# Design review of a nanobody against a bacterial nuclear transport factor 2 family protein

A tryptophan on one of the target's strands stood out at this site, with both CDR2 and CDR3 of the starting nanobody resting against it. The target was a bacterial nuclear transport factor 2 family protein, and the binder was a VHH of 118 residues. All structures and binding effects described here were predicted by computation, and none was measured.

Target sequence: MTEQDVQDWLDAYGQAWVEGDADQAAALFSDIATYRETPFDDAMRGRGEIREYWQKNAADAQIDVEFSSQVWAVNDDTAIAGWQACFTRKASRTRVELDGTFKLVFSGGSGTLLCMRLEEWWHIRES

Starting binder: EVQLQASGGGLVQPGGSLRLSCAASGITLKRYYMSWYRQAPGKQREVVATIGGPMFIDYQDSVEGRFTISRDMAKNTVYLQMNSLKPEDTAVYFCNARPMADPDIEYWGQGTQVTVSS

Structure prediction before any mutation:
Amino acid sequence: MTEQDVQDWLDAYGQAWVEGDADQAAALFSDIATYRETPFDDAMRGRGEIREYWQKNAADAQIDVEFSSQVWAVNDDTAIAGWQACFTRKASRTRVELDGTFKLVFSGGSGTLLCMRLEEWWHIRES
Amino acid sequence: EVQLQASGGGLVQPGGSLRLSCAASGITLKRYYMSWYRQAPGKQREVVATIGGPMFIDYQDSVEGRFTISRDMAKNTVYLQMNSLKPEDTAVYFCNARPMADPDIEYWGQGTQVTVSS
């Protein structure tokens, strides 16, 4: 797994968020993946839970989404990346700004790269 | 000392609107799950809406589409915009904060009364 492979995956992740496409986001994950926005909560498990969360909290709820990312390290199937996002919540019209770090673990083997585990750490402003 | 100051309650007709505010001190909103709870006479306190993390928002089914939770981190304030109010929304509304790092800890504000009647 190369740095460019991970960057391509992150670009697809960002595009799914910008377009508000929960199906496209879920397709980036294995069917047994885990997804944690904080280390203290239970993970979302499986493509179905990830899709439902993204549909409700991103695709249906946000506009004017921007995303960027930078791969910082790749070691075997694990990557560390920085990312930045901002969006406006449709209902409240508040602007959210995020600066964070992903830890990503990918499925082994050849073919399309699927994320098995996503963990994130972030700083946030909202007003 | 952590303080949560809830305000904005009142008497409204069915179909009306109110906006509740919860001004927080002694905490920084970004590190907390912030919730609105309500308690009707003779009933248990129930969660109405929660906001936390980078994008998490959740609503009780009976209020989804009518109520909107939001936060302004610069003002350290959480809001509940309540639209299309119904008599069954009559309750005392409470602001609640739980640290993300230790969600078994809870902080409660004083309640604000919301009454929906014709």

Numbering is sequential along each chain and follows no antibody scheme. At the start, binder Pro54 and Met100 lay against that tryptophan, Trp122, while binder Met55 nestled among target Trp17, Tyr53, Ala58 and Phe87. The binder's framework also met the target strand running from Ile124 to Ser127. Each round applied one or two swaps to the template, meaning the best design up to that point.

## CDR2 beside target Trp122 and Glu37

In round 1, the G53Y variant showed greatly reduced predicted binding. Binder Gly53 had only grazed target Trp122 and Ile124, and with tyrosine there the complex could not be modelled reliably. A rigid aromatic ring may have been hard to accommodate.

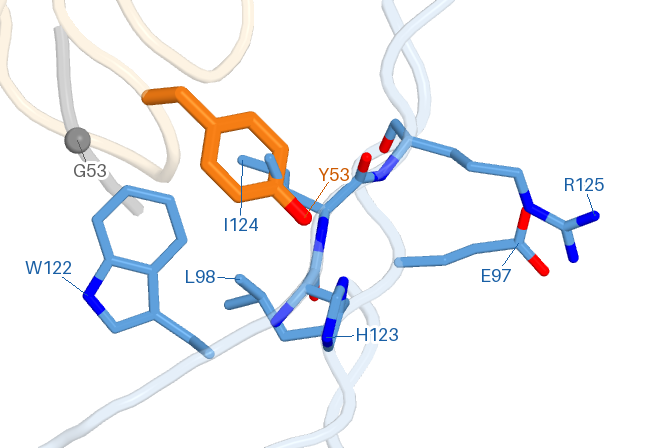
G53Y laid onto the template's pose near target Leu98, Trp122 and Ile124, with the old residue gray, the new side chain orange and target residues blue. Only one of the repeated predictions is pictured each time, with dashes for its possible hydrogen bonds; only those that persist from model to model count as bonds in the text.

All told, G53N in round 2 was predicted to bind far more weakly. It too gave no dependable pose, and the sparse contacts of glycine did not explain why this much smaller side chain fared so badly.

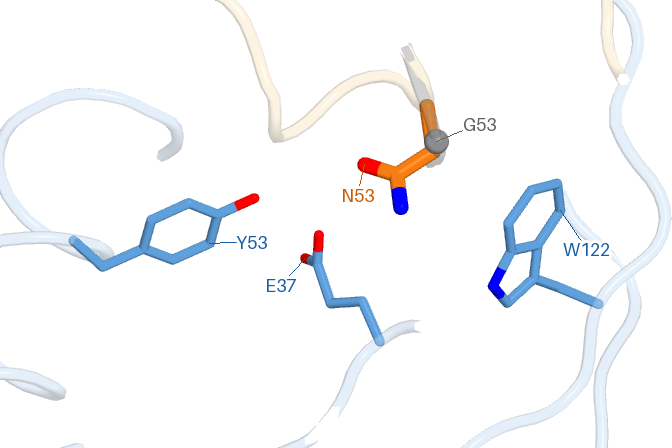
G53N laid onto the template's pose, with target Glu37, Tyr53 and Trp122.

The binder bearing F56R outperformed the template in the round 3 prediction and replaced it. Binder Phe56 had merely brushed target Glu37, Tyr53 and Asn57, whereas arginine leaned on Tyr53 and hydrogen-bonded through its backbone to Glu37. New hydrogen bonds also joined binder Tyr33 to target Thr38, and the backbones of binder Pro54 and Met55 to target Arg89 and Glu37, respectively. These gains, and a positive charge near an acidic loop, probably outweighed the losses, which included the salt bridge from binder Asp58 to target Lys56.

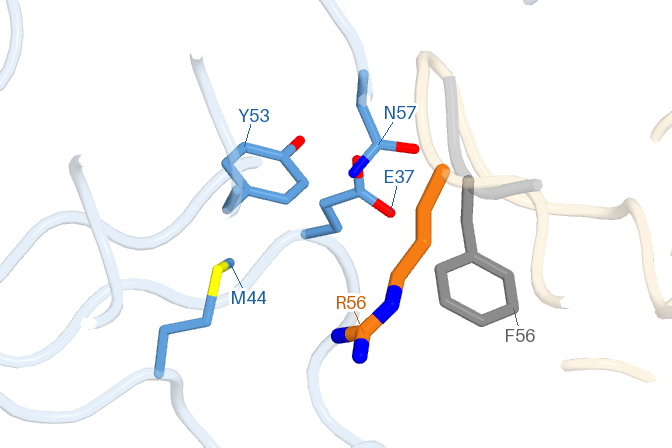
F56R with target Glu37, Met44, Tyr53 and Asn57.

## CDR2 and the CDR3 edge at target Phe40

For predicted binding, R56Q with A101M in round 4 was very harmful. Binder Gln56 touched target Glu37 and hydrogen-bonded to Asp41, and Met101 in CDR3 settled against target Phe40. However, binder position 56 no longer rested on target Tyr53, nor Met55 on target Phe87. Removing the arginine's charge may have mattered, but the two swaps were not separated.

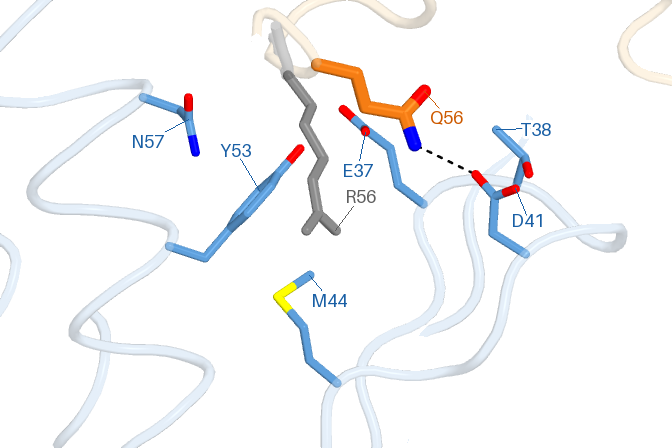
R56Q with target Glu37, Asp41 and Tyr53.

In round 5, the P54F variant showed sharply reduced computed binding. Binder Pro54 had fitted against target Glu37, Leu98 and Trp122, and its replacement left no credible pose. Proline restricts the backbone, so it may have shaped CDR2 as well as filling this spot.

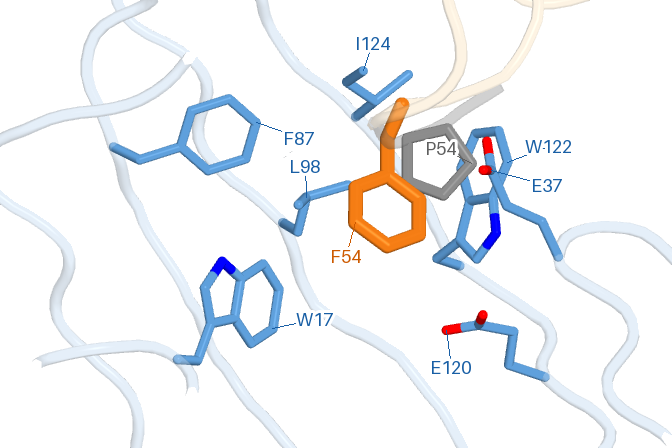
P54F among target Trp17, Glu37, Leu98 and Trp122.

Overall, I57M in round 6 was expected to bind more weakly. Like isoleucine, methionine lay against target Arg89 and made a backbone hydrogen bond to Asn57, although binder Asp72 lost touch with target Ser127. The local contacts did not explain the decline; the stiffer, branched isoleucine perhaps supported the loop better.

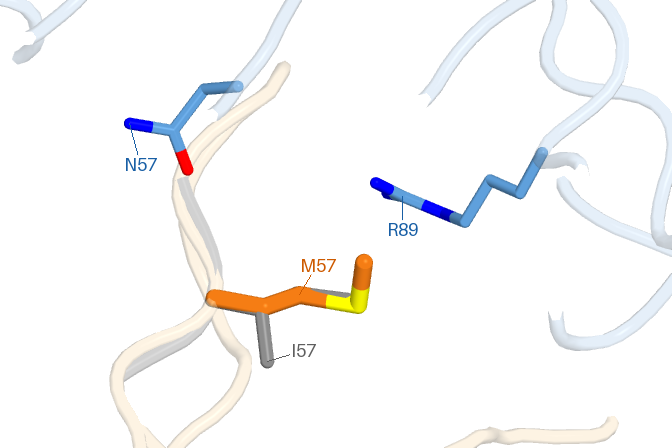
I57M beside target Asn57 and Arg89.

The binder bearing A101I in round 7 was predicted to perform much like the template, and the swap was not kept. Both side chains only skimmed target Phe40, so the extra hydrophobic bulk apparently found little to do.

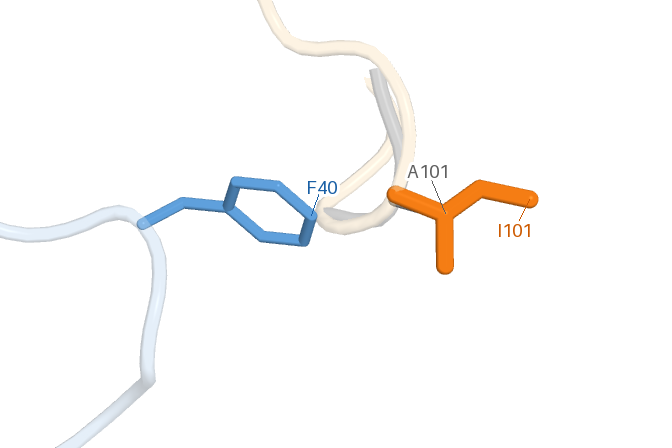
A101I near target Phe40.

For modelled binding, P54V in round 8 was severely harmful. No trustworthy pose emerged, even though valine is close to proline in size. Taken with phenylalanine, this suggested that the fit against target Leu98 and Trp122 depended on proline's geometry more than on hydrophobicity alone.

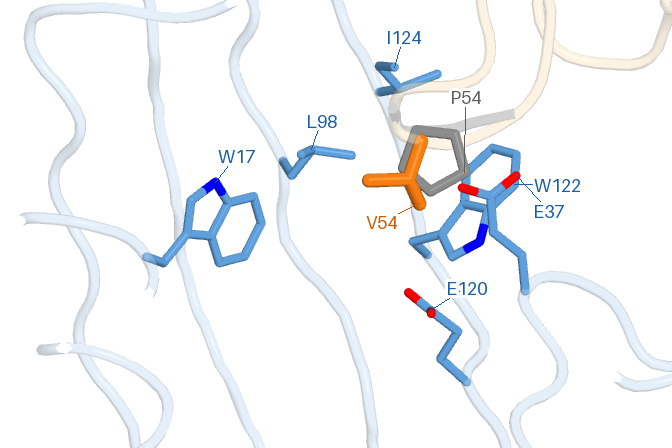
P54V among target Glu37, Leu98 and Trp122.

## The target's acidic loop

In round 9, the variant combining R56H and A101T showed much poorer predicted binding. It could not be placed on the target with confidence. Binder Arg56 had engaged target Glu37 and Tyr53, while Ala101 had hardly reached target Phe40, making R56H the likelier cause, though neither swap was tested alone.

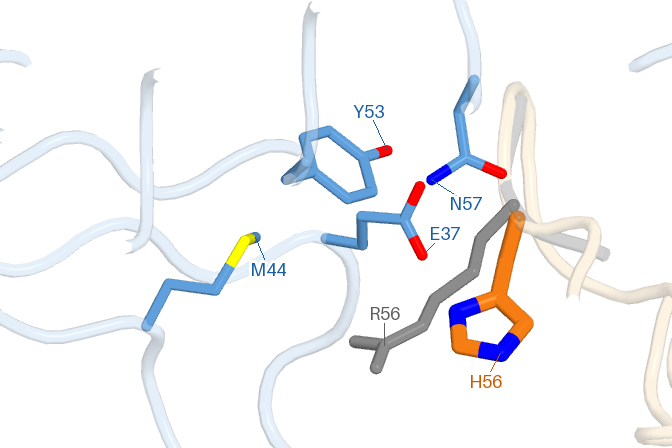
R56H with target Glu37, Tyr53 and Asn57.

On balance, R56W in round 10 was computed to bind far more weakly. Tryptophan stayed against target Tyr53, and binder Asp58 regained its salt bridge, but the hydrogen bonds that had arrived with arginine disappeared. Covering that tyrosine seemed insufficient without a long, positively charged side chain.

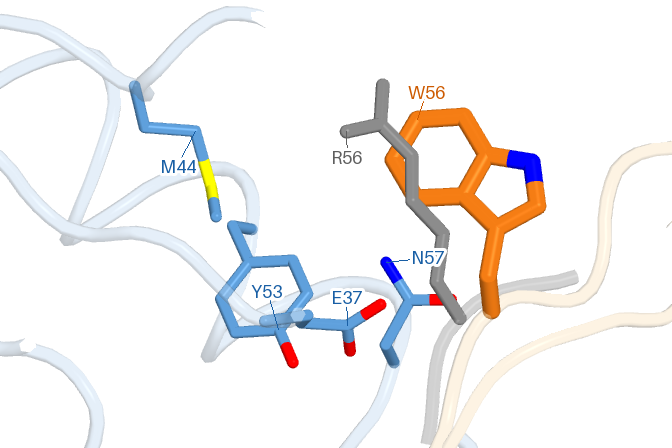
R56W with target Glu37, Met44 and Tyr53.

The binder bearing G53L surpassed the template in the round 11 prediction and was carried forward. Where glycine had made only glancing contacts, leucine pressed against target Glu37 and Thr38, and binder Ala101 closed on target Phe40. The hydrogen bonds from binder Tyr33 to target Thr38 and from binder Arg56 to target Glu37 were lost. Leucine probably filled available space with a nonpolar shape that neither tyrosine nor asparagine offered, although those two had been tried before Arg56 was present.

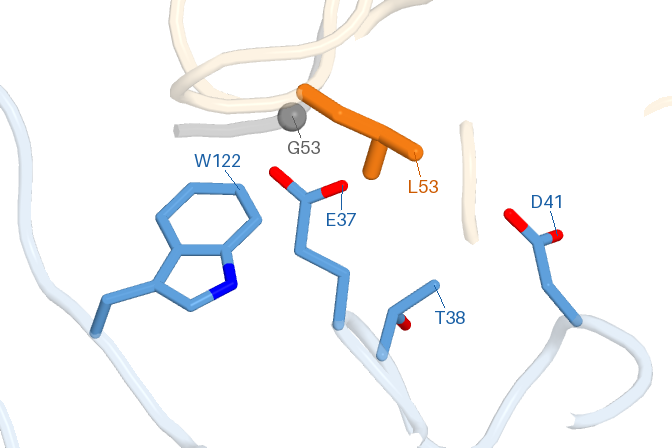
G53L with target Glu37, Thr38, Asp41 and Trp122.

For predicted binding, L53F in round 12 was highly damaging. Leucine's fit against target Glu37 and Thr38 gave way to an uncertain pose. Echoing the tyrosine result, this implied room for a branched aliphatic side chain but not for an aromatic ring.

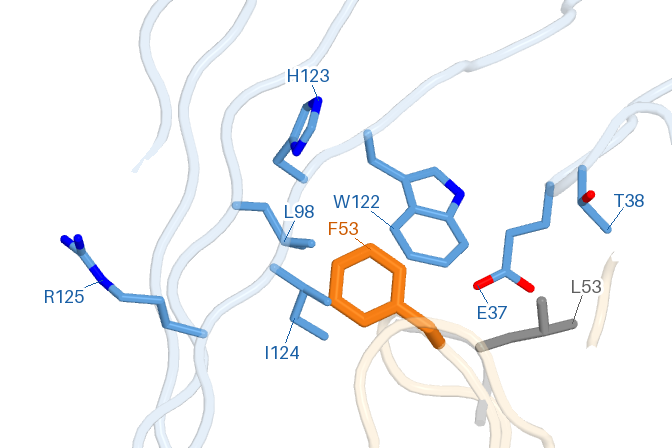
L53F laid onto the template's pose, with target Glu37, Thr38 and Trp122.

## The three CDRs around target Trp122, Asp41 and Arg89

In round 13, the variant with K30D and A101S showed improved predicted binding and became the template. Binder position 30 in CDR1 stayed at the fringe of target Trp122 and Ile124, Ser101 eased away from target Phe40, and Met55 lost contact with target Ala58. Binder Arg31, however, now lay against target Trp122 and hydrogen-bonded to its backbone. Replacing the adjacent lysine with an acid may have helped position that arginine, but the gain could be assigned only to the pair.

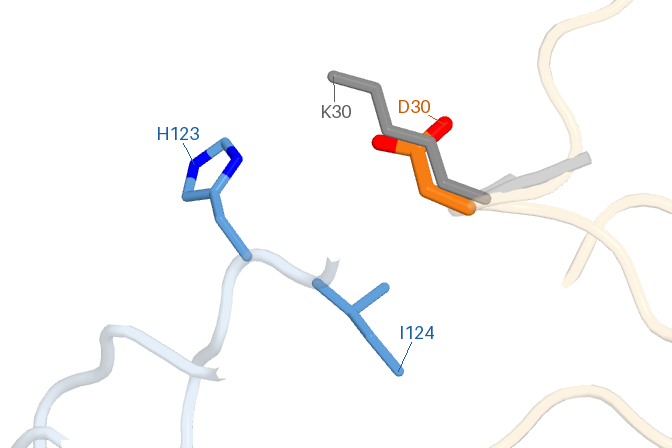
K30D near target His123 and Ile124.

All told, L53D in round 14 was modelled as binding more weakly. Aspartate gave up leucine's packing and brought a negative charge close to target Glu37 and Asp41, so repulsion plausibly contributed.

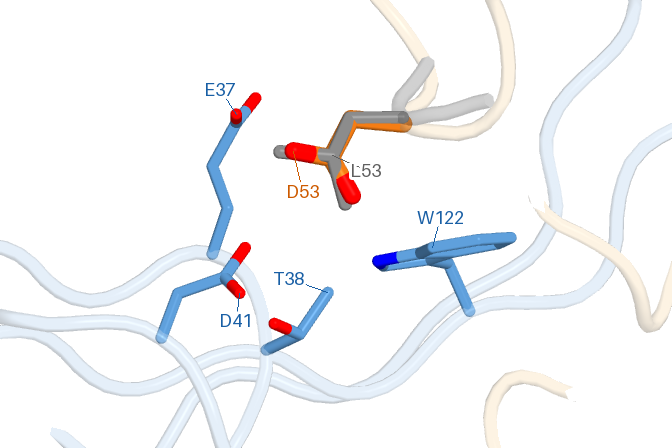
L53D with target Glu37, Thr38 and Asp41.

The binder bearing M100R and S101A in round 15 roughly matched the template in predicted binding and was not adopted. Arginine rested on target Trp122 as methionine had, and binder position 101 still scarcely met target Phe40. Binder Met55 recovered target Ala58, while binder Arg31 lost its hold on Trp122, so opposing effects may have cancelled.

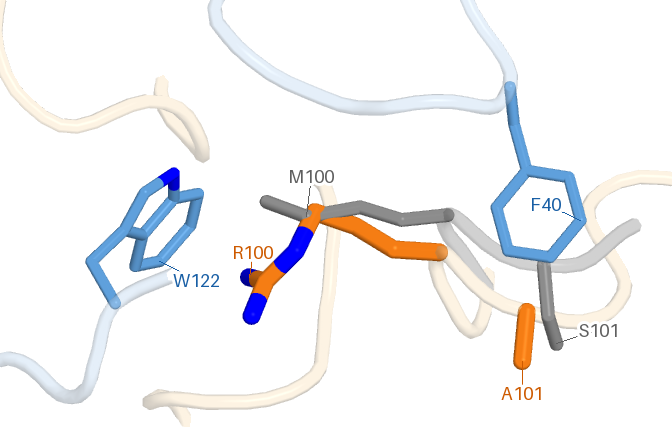
M100R and S101A with target Phe40 and Trp122.

For computed binding, Y33F with P54L in round 16 was very harmful. No reliable pose remained. The pair removed both the hydroxyl of binder Tyr33, a residue that had hydrogen-bonded to target Asp41, and the proline against target Leu98 and Trp122. Earlier proline swaps suggested that P54L could have been enough, leaving the cost of Y33F unknown.

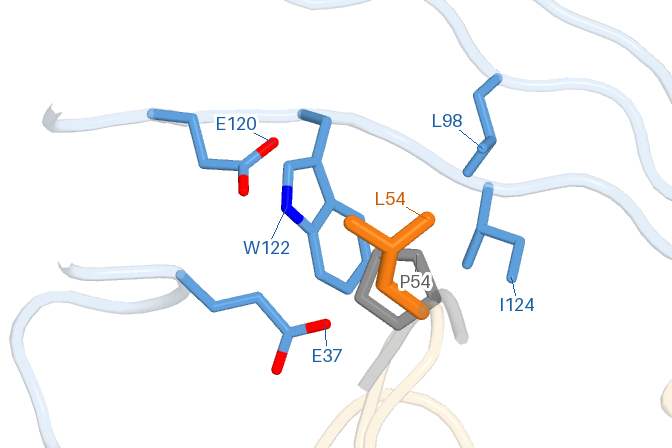
P54L among target Glu37, Leu98 and Trp122.

In round 17, the variant with I51Y and I57F showed greatly reduced predicted binding. Binder Ile51 had lightly touched target Arg89 and Glu126, and Ile57 had rested on that same arginine. With both replaced, no convincing complex was found. The rings may have crowded CDR2, but their separate effects were not resolved.

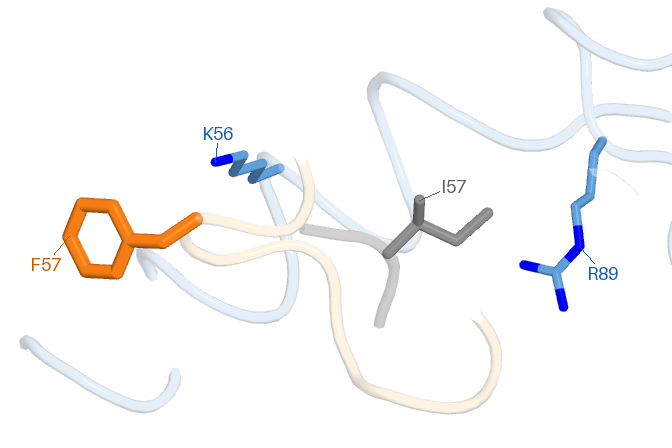
I57F laid onto the template's pose, with target Lys56 and Arg89.

## The whole interface

The best design was the round 13 template, carrying K30D, G53L, F56R and A101S. Its interface was modelled with confidence, and its predicted binding was far better than that of the start.

Final binder: EVQLQASGGGLVQPGGSLRLSCAASGITLDRYYMSWYRQAPGKQREVVATIGLPMRIDYQDSVEGRFTISRDMAKNTVYLQMNSLKPEDTAVYFCNARPMSDPDIEYWGQGTQVTVSS

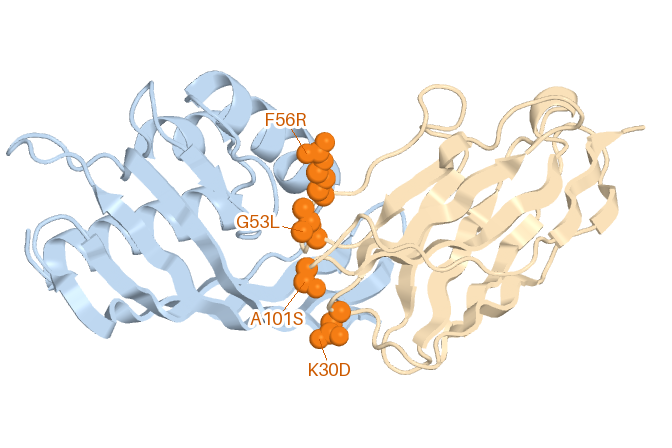
The final complex, with the target pale blue, the binder pale orange and side chains that differ from the start as orange spheres.

The predictions favored an interface centered on the binder's CDR2: aliphatic Leu53 against target Glu37 and Thr38, rigid Pro54 against target Leu98 and Trp122, and branched Ile57 against target Arg89. Arginine was the best residue tried at binder position 56, although it was not among the final design's main contacts. In CDR1, Arg31 met target Trp122 and Tyr33 hydrogen-bonded to target Asp41. Binder Met55, among the target's aromatic residues, and framework Arg71 and Met73, at target Glu126, also held contacts but were never varied.

Binder Asp30 and Ser101 were favored as a pair, while CDR3 positions 100 and 101 appeared comparatively tolerant. The predictions disfavored aromatic rings, asparagine or aspartate at binder position 53, methionine at 57, the neutral alternatives tried at 56, and every tested replacement of Pro54.